# Reading a nanobody interface on adenosylcobinamide kinase

A proline in a surface loop, touched by all three CDR loops of the starting nanobody, marks this site on adenosylcobinamide kinase from Oscillospiraceae. Every structure here is a prediction, and every effect on binding is a computational judgment of the modelled interface, not a measurement.

Target sequence, possibly one domain of the protein: MDLIIGGAFQGKLAYALETYGLTESDVCDLAVCDPAPGYRCYRHLEALSRREPDAGRYLPLFENAVVIARQVNGGIVPMDGEERAWREHYGLLLQKFARNAAHVTRIFCGLSEVLK

Starting nanobody: QVQLQESGGGLVQAGGSLRLSCTVSGRLASNAILGWFRQAAGKGREFVAAMLWSGGITYHTDSVKGRFTISKDSAKNTMYLQMNSLKPEDTAVYYCAHIDGFPGKDWKEGFENWGQGTQVTVSS

Backbone model:
Amino acid sequence: MDLIIGGAFQGKLAYALETYGLTESDVCDLAVCDPAPGYRCYRHLEALSRREPDAGRYLPLFENAVVIARQVNGGIVPMDGEERAWREHYGLLLQKFARNAAHVTRIFCGLSEVLK
Amino acid sequence: QVQLQESGGGLVQAGGSLRLSCTVSGRLASNAILGWFRQAAGKGREFVAAMLWSGGITYHTDSVKGRFTISKDSAKNTMYLQMNSLKPEDTAVYYCAHIDGFPGKDWKEGFENWGQGTQVTVSS
């Protein structure tokens, strides 16, 4: 599994499509569909995390895929307690995915940084 | 080599229930997918349901969704298909199948390791 992280609108999808030679038909958008086997790329891991209490159970599904996830780092405190709790839970999920990834790449302003 | 053996087939009246078992011998990979397929007389083999063995994630074809439930017993290395609200059109030979991880959206067509099959007959 390869993990691509970064903030919103940083060019994560464009980077993944170019780097892995993919088209949008190779991408499962987790914001609008349930995860299915056989996609080369899965995007919006944060959306899966909002609706699945144990999103970590999907790790075997992603073993040979690229996973695109929004990075939600510390800084300004979120607006409410539910959002703060989700951000903490999502942060732990991202750590689990990063530990299981062979490569981790951060995208910032369209530039890539290899973290692993 | 993973080997598969189905059991639990038989004759049942429409509206009835039946549970199929698929016993697995051998080692399953962490990304192993086990599936149920069926073949009615004179027709091709069709996908029924599958599960990702490690994560317990399940998939069902639309015609059985809500009626059939796939499950497992990891201690017995056995997959089950609970079939409820059975209809005459569910009459078929049911096969379990296995694959260890595969790329591509055609994963339902990528199963190469099959059991011998068990007959399910639903009378009207």

Numbering runs sequentially along each chain, without an antibody scheme. That proline is target P37, and binder I33, Y59 and W107 rest against it. Binder L52, S54 and I57 cover the target helix bearing Y58, P60 and L61, while binder N31 meets target E63 and binder K105 reaches target S25, G38 and Y39. Each step mutates the binder and is compared with the incumbent, the best design so far.

## Step 1

What does I33→F + Y59→W do to the starting design?

Predicted binding is reduced. Both original residues, in CDR1 and CDR2 respectively, lie against target P37. With the larger replacements no reliable pose emerges, so neither can be blamed individually.

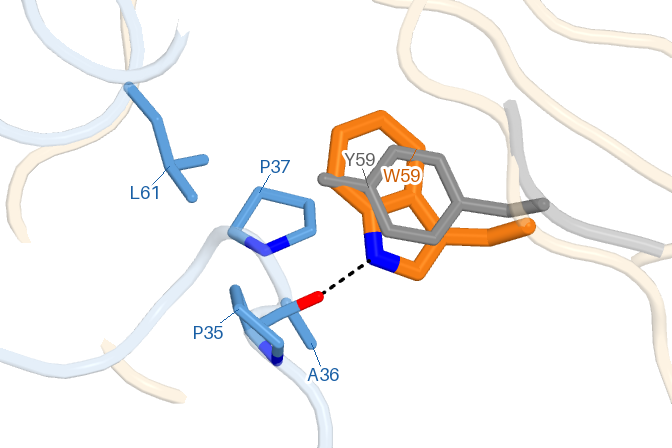
Y59→W near target P35, A36, P37 and L61, with the old side chain gray, the new one orange and target residues blue. These views use one predicted model apiece and draw its polar contacts as dashes; the text counts only contacts that most of the models share.

## Step 2

How does L52→M + G104→L fare?

The modelled interface deteriorates. Binder L52 in CDR2 contacts target P60 and L61, and G104 in CDR3 grazes target P37 and G38. The variant cannot be placed with confidence; a side chain at 104 may crowd the loop.

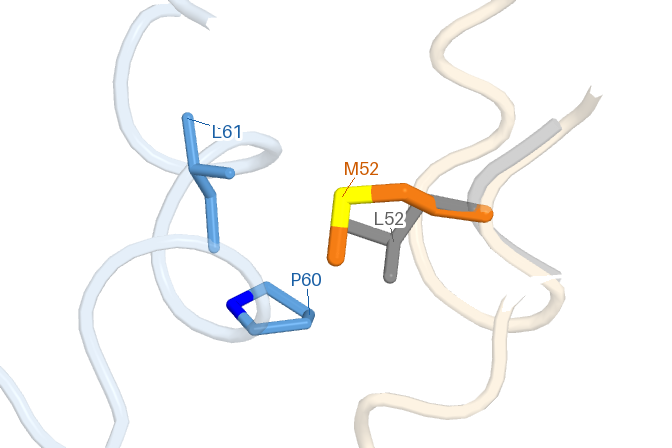
L52→M beside target P60 and L61.

## Step 3

What follows from S30→D + Y59→W + F102→V?

Predicted affinity increases, and this becomes the incumbent. Where tyrosine meets only target P37, W59 also covers A36 and L61 and hydrogen-bonds to the P35 backbone, as suits a broad ring with an NH donor. V102 in CDR3 settles on target P37, whereas phenylalanine has no stable contact. D30 remains peripheral, and binder G55 gains a backbone hydrogen bond to target R57. The three mutations share the credit.

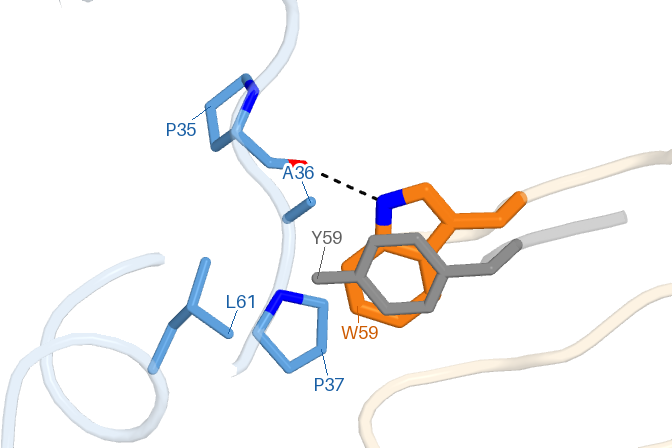
Y59→W with target P35, A36, P37 and L61.

## Step 4

Where does I33→V + S54→T + K105→Y leave the design?

It comes out far behind in the prediction, with no dependable pose. The mutations shorten a contact with target P37, add a methyl group near target R57 and P60, and replace the lysine that hydrogen-bonds to the target S25 backbone. Their effects cannot be separated.

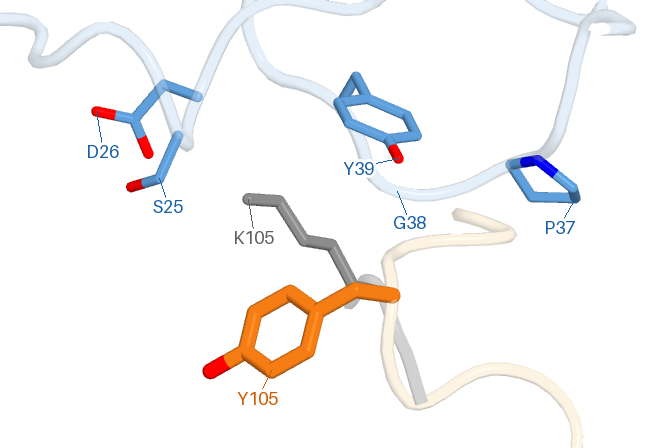
K105→Y laid onto the incumbent's pose, with target S25, D26, P37, G38 and Y39.

## Step 5

What is the effect of I33→V + P103→D?

The pair is predicted to be deleterious. Valine offers target P37 less hydrocarbon than isoleucine, and aspartate replaces a rigid CDR3 residue skimming target P37 and G38. The binding geometry becomes uncertain, leaving the cause open.

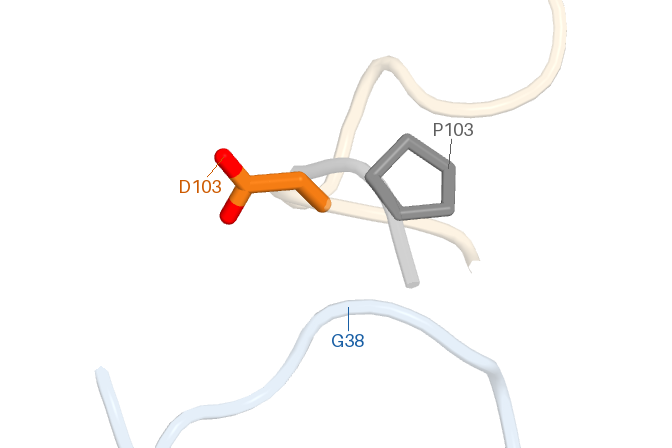
P103→D near target G38.

## Step 6

What happens with L52→F alone?

Predicted affinity decreases sharply, and no convincing pose remains. In the incumbent, L52 only brushes target R57, P60 and L61, yet this single mutation shows that its identity matters. A rigid ring probably fits poorly against this helix.

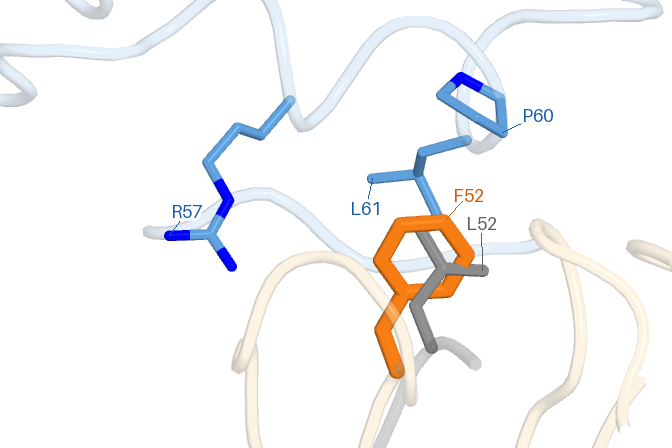
L52→F beside target R57, P60 and L61.

## Step 7

How does the interface respond to L52→S + G55→K?

The modelled interface deteriorates severely and has no settled arrangement. Serine removes leucine's hydrophobic surface. Lysine brings positive charge to a CDR2 position whose backbone hydrogen-bonds to the positive target R57. Either could be costly.

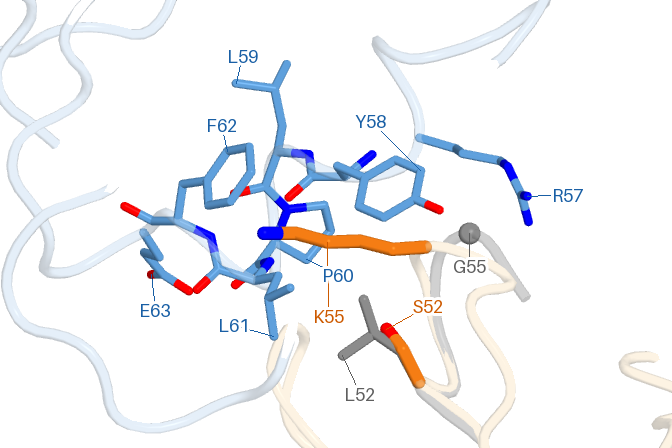
G55→K + L52→S laid onto the incumbent's pose, with target residues R57 through E63.

## Step 8

What does K105→P change?

Predicted binding is essentially unchanged, and the incumbent stays. Proline gives up the hydrogen bond to the target S25 backbone and the packing against Y39, keeping only a glancing contact with G38. Those lysine contacts appear dispensable in this design.

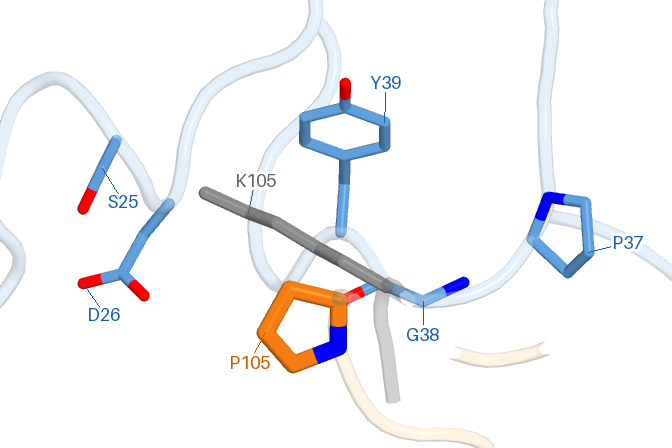
K105→P near target S25, D26, P37, G38 and Y39.

## Step 9

How does I33→F + K105→R compare with the incumbent?

It comes out ahead in the prediction, and both mutations are kept. F33 still lies on target P37, and R105 preserves lysine's contacts with target S25, G38 and Y39, so the contacts do not explain the gain. Aromatic rings often pair well with proline, but F33 and W59 also occur together in step 1, which suggests that the surrounding residues matter.

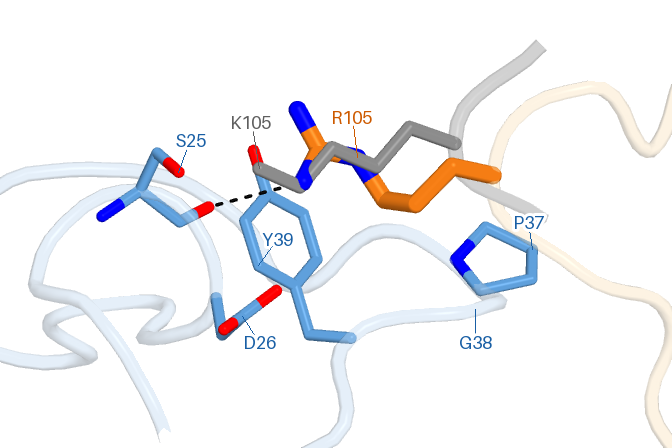
K105→R with target S25, D26, P37, G38 and Y39.

## Step 10

What comes of P103→E alone?

The modelled interface improves, making a new incumbent. Binder P103 by now rests on target P37 and shares a backbone hydrogen bond with G38. Glutamate only grazes G38, and the hydrogen bond passes to binder G104. Binder V102 loses contact with target L61, and R105 with G38. No salt bridge appears, so the benefit may come from freeing the CDR3 backbone.

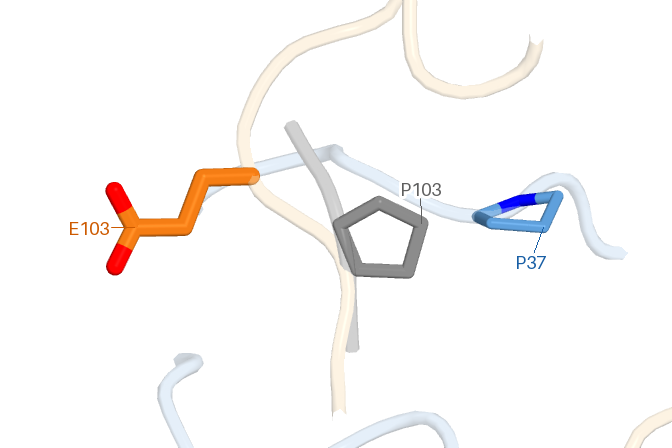
P103→E near target P37.

## Step 11

What is the result of G55→E + W59→V?

Predicted binding is greatly reduced, and the pose is unresolved. Valine can neither donate tryptophan's hydrogen bond to target P35 nor span P37 and L61, a plausible cause. Glutamate at 55 might be expected to suit target R57, but any such benefit fails to rescue the pair.

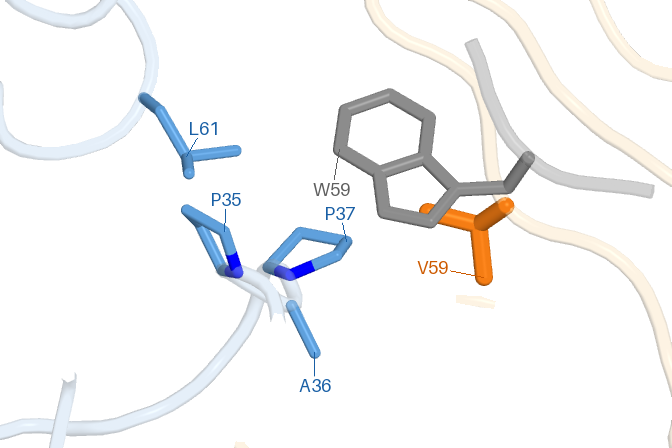
W59→V beside target P35, A36, P37 and L61.

## Step 12

How does G55→A + I99→R turn out?

The pair is predicted to be beneficial and is carried forward. A55 keeps the backbone hydrogen bond to target R57 and adds packing against it, while binder F33 gains contact with target L61. Position 99 in CDR3 makes no lasting target contact before or after. The added methyl is the visible explanation, though arginine could help indirectly.

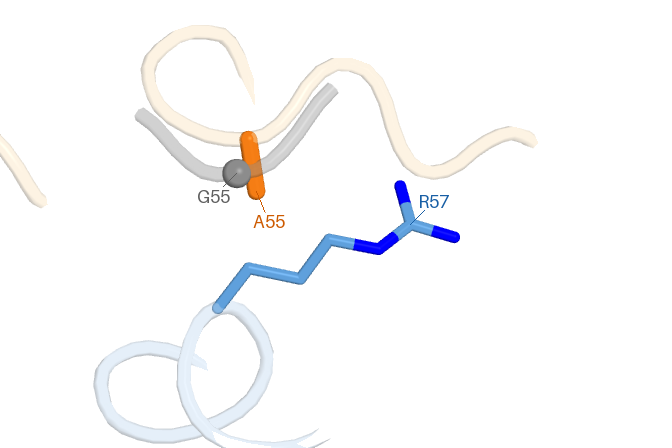
G55→A next to target R57.

## Step 13

What does the model make of N31→D + G104→K?

Predicted affinity decreases steeply. Binder N31 hydrogen-bonds to target E63, whereas D31 sets a negative charge beside it. K104 loses glycine's backbone hydrogen bond with target G38 and presses against the positive R40. Binder F33 also leaves target L61. Two like-charge encounters probably account for much of the loss.

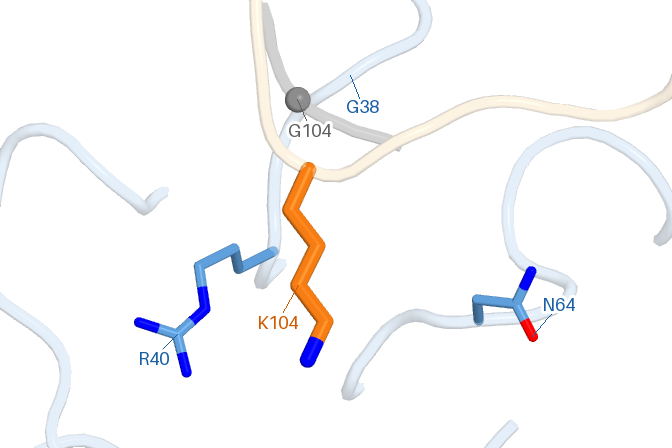
G104→K with target G38, R40 and N64.

## Step 14

How does D100→N + R105→K affect the design?

Predicted binding is improved, and this takes over as incumbent. Arginine bonds to the target S25 backbone and lies against Y39; the restored lysine hydrogen-bonds to S25 and forms a salt bridge with D26. Binder W59 gains target A36 and W107 gains G38, although G104 loses its backbone bond. Position 100 stays off the target, but removing its charge may help CDR3 reposition.

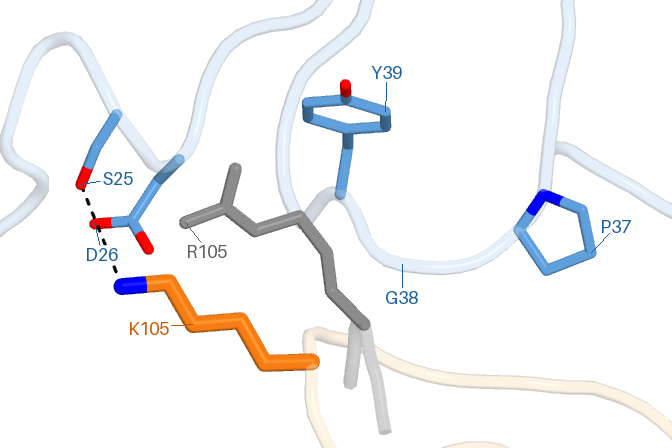
R105→K with target S25, D26, P37, G38 and Y39.

## Step 15

What happens with A55→L + G104→W?

The variant falls far behind in the prediction and lacks a trustworthy pose. Binder A55 sits against target R57, and G104 skims target G38, Y39 and R40. Both places may have too little room for a bulky side chain.

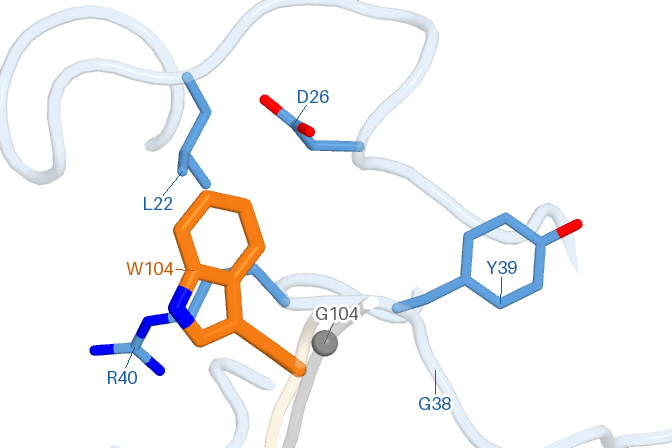
G104→W near target L22, D26, G38, Y39 and R40.

## Step 16

What follows from F33→V + W59→Y + G104→Y?

The combination is predicted to be strongly deleterious, with no clear docking arrangement. It shrinks binder F33, which contacts target L61, replaces the tryptophan bonded to target P35, and adds a ring beside target G38. Any of these could contribute.

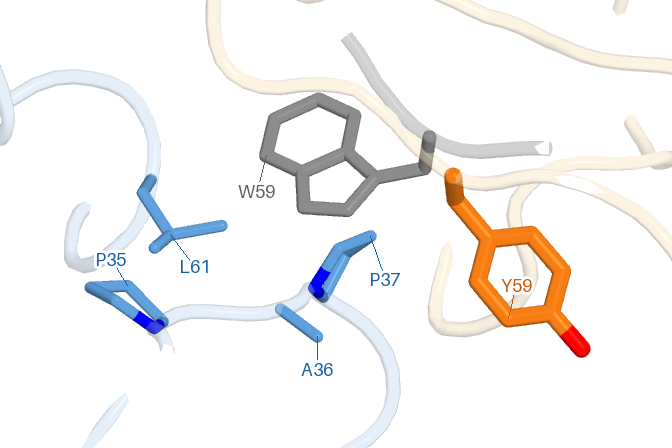
W59→Y beside target P35, A36, P37 and L61.

## Step 17

How does W59→Y + V102→F, restoring two starting residues, perform?

The modelled interface deteriorates markedly. Y59 keeps only target P37, losing A36, L61 and the P35 hydrogen bond. F102 contacts target P37, G38 and L61 but lacks valine's backbone hydrogen bond to N64. Binder L52 and K105 gain contacts, while F33, I57 and E103 lose theirs with target L61, R57 and N64 respectively. The extra packing apparently cannot offset these losses.

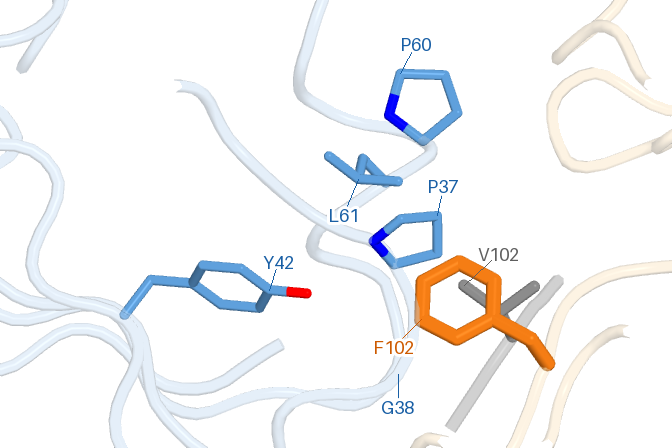
V102→F with target P37, G38, Y42, P60 and L61.

## The resulting design

The best design is that of step 14, far ahead of the start in the prediction and with a confidently modelled interface. It carries S30→D + I33→F + G55→A + Y59→W + I99→R + D100→N + F102→V + P103→E.

Final nanobody: QVQLQESGGGLVQAGGSLRLSCTVSGRLADNAFLGWFRQAAGKGREFVAAMLWSAGITWHTDSVKGRFTISKDSAKNTMYLQMNSLKPEDTAVYYCAHRNGVEGKDWKEGFENWGQGTQVTVSS

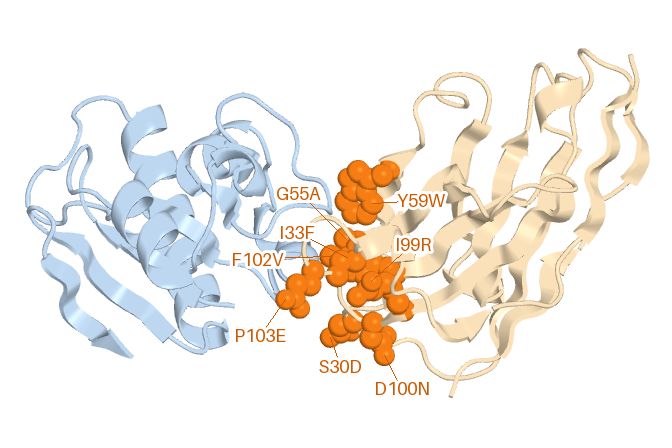
The final complex, with the target pale blue, the binder pale orange and side chains that differ from the start as orange spheres.

## What this target wants

The predictions favor nonpolar cover for target P37 and L61. Binder W59 spans both and hydrogen-bonds to the P35 backbone, V102 and W107 flank P37, and F33 meets L61. Along the helix, they favor binder L52 against target P60, a small A55 against R57, and I57 against R57 and Y58.

At the polar edges, they favor neutral binder N31 opposite target E63, and glutamate over proline at binder 103, beside target N64. Binder K105 pairs with target S25 and D26, although this position tolerates proline in an earlier design.

The clearest thing to avoid is phenylalanine at binder 52. Valine at 33, residues larger than alanine at 55, smaller replacements for W59 and any side chain at 104 also accompany predicted losses, though always alongside other mutations. Finally, the predictions favor keeping negative charge away from target E63 and positive charge away from target R40.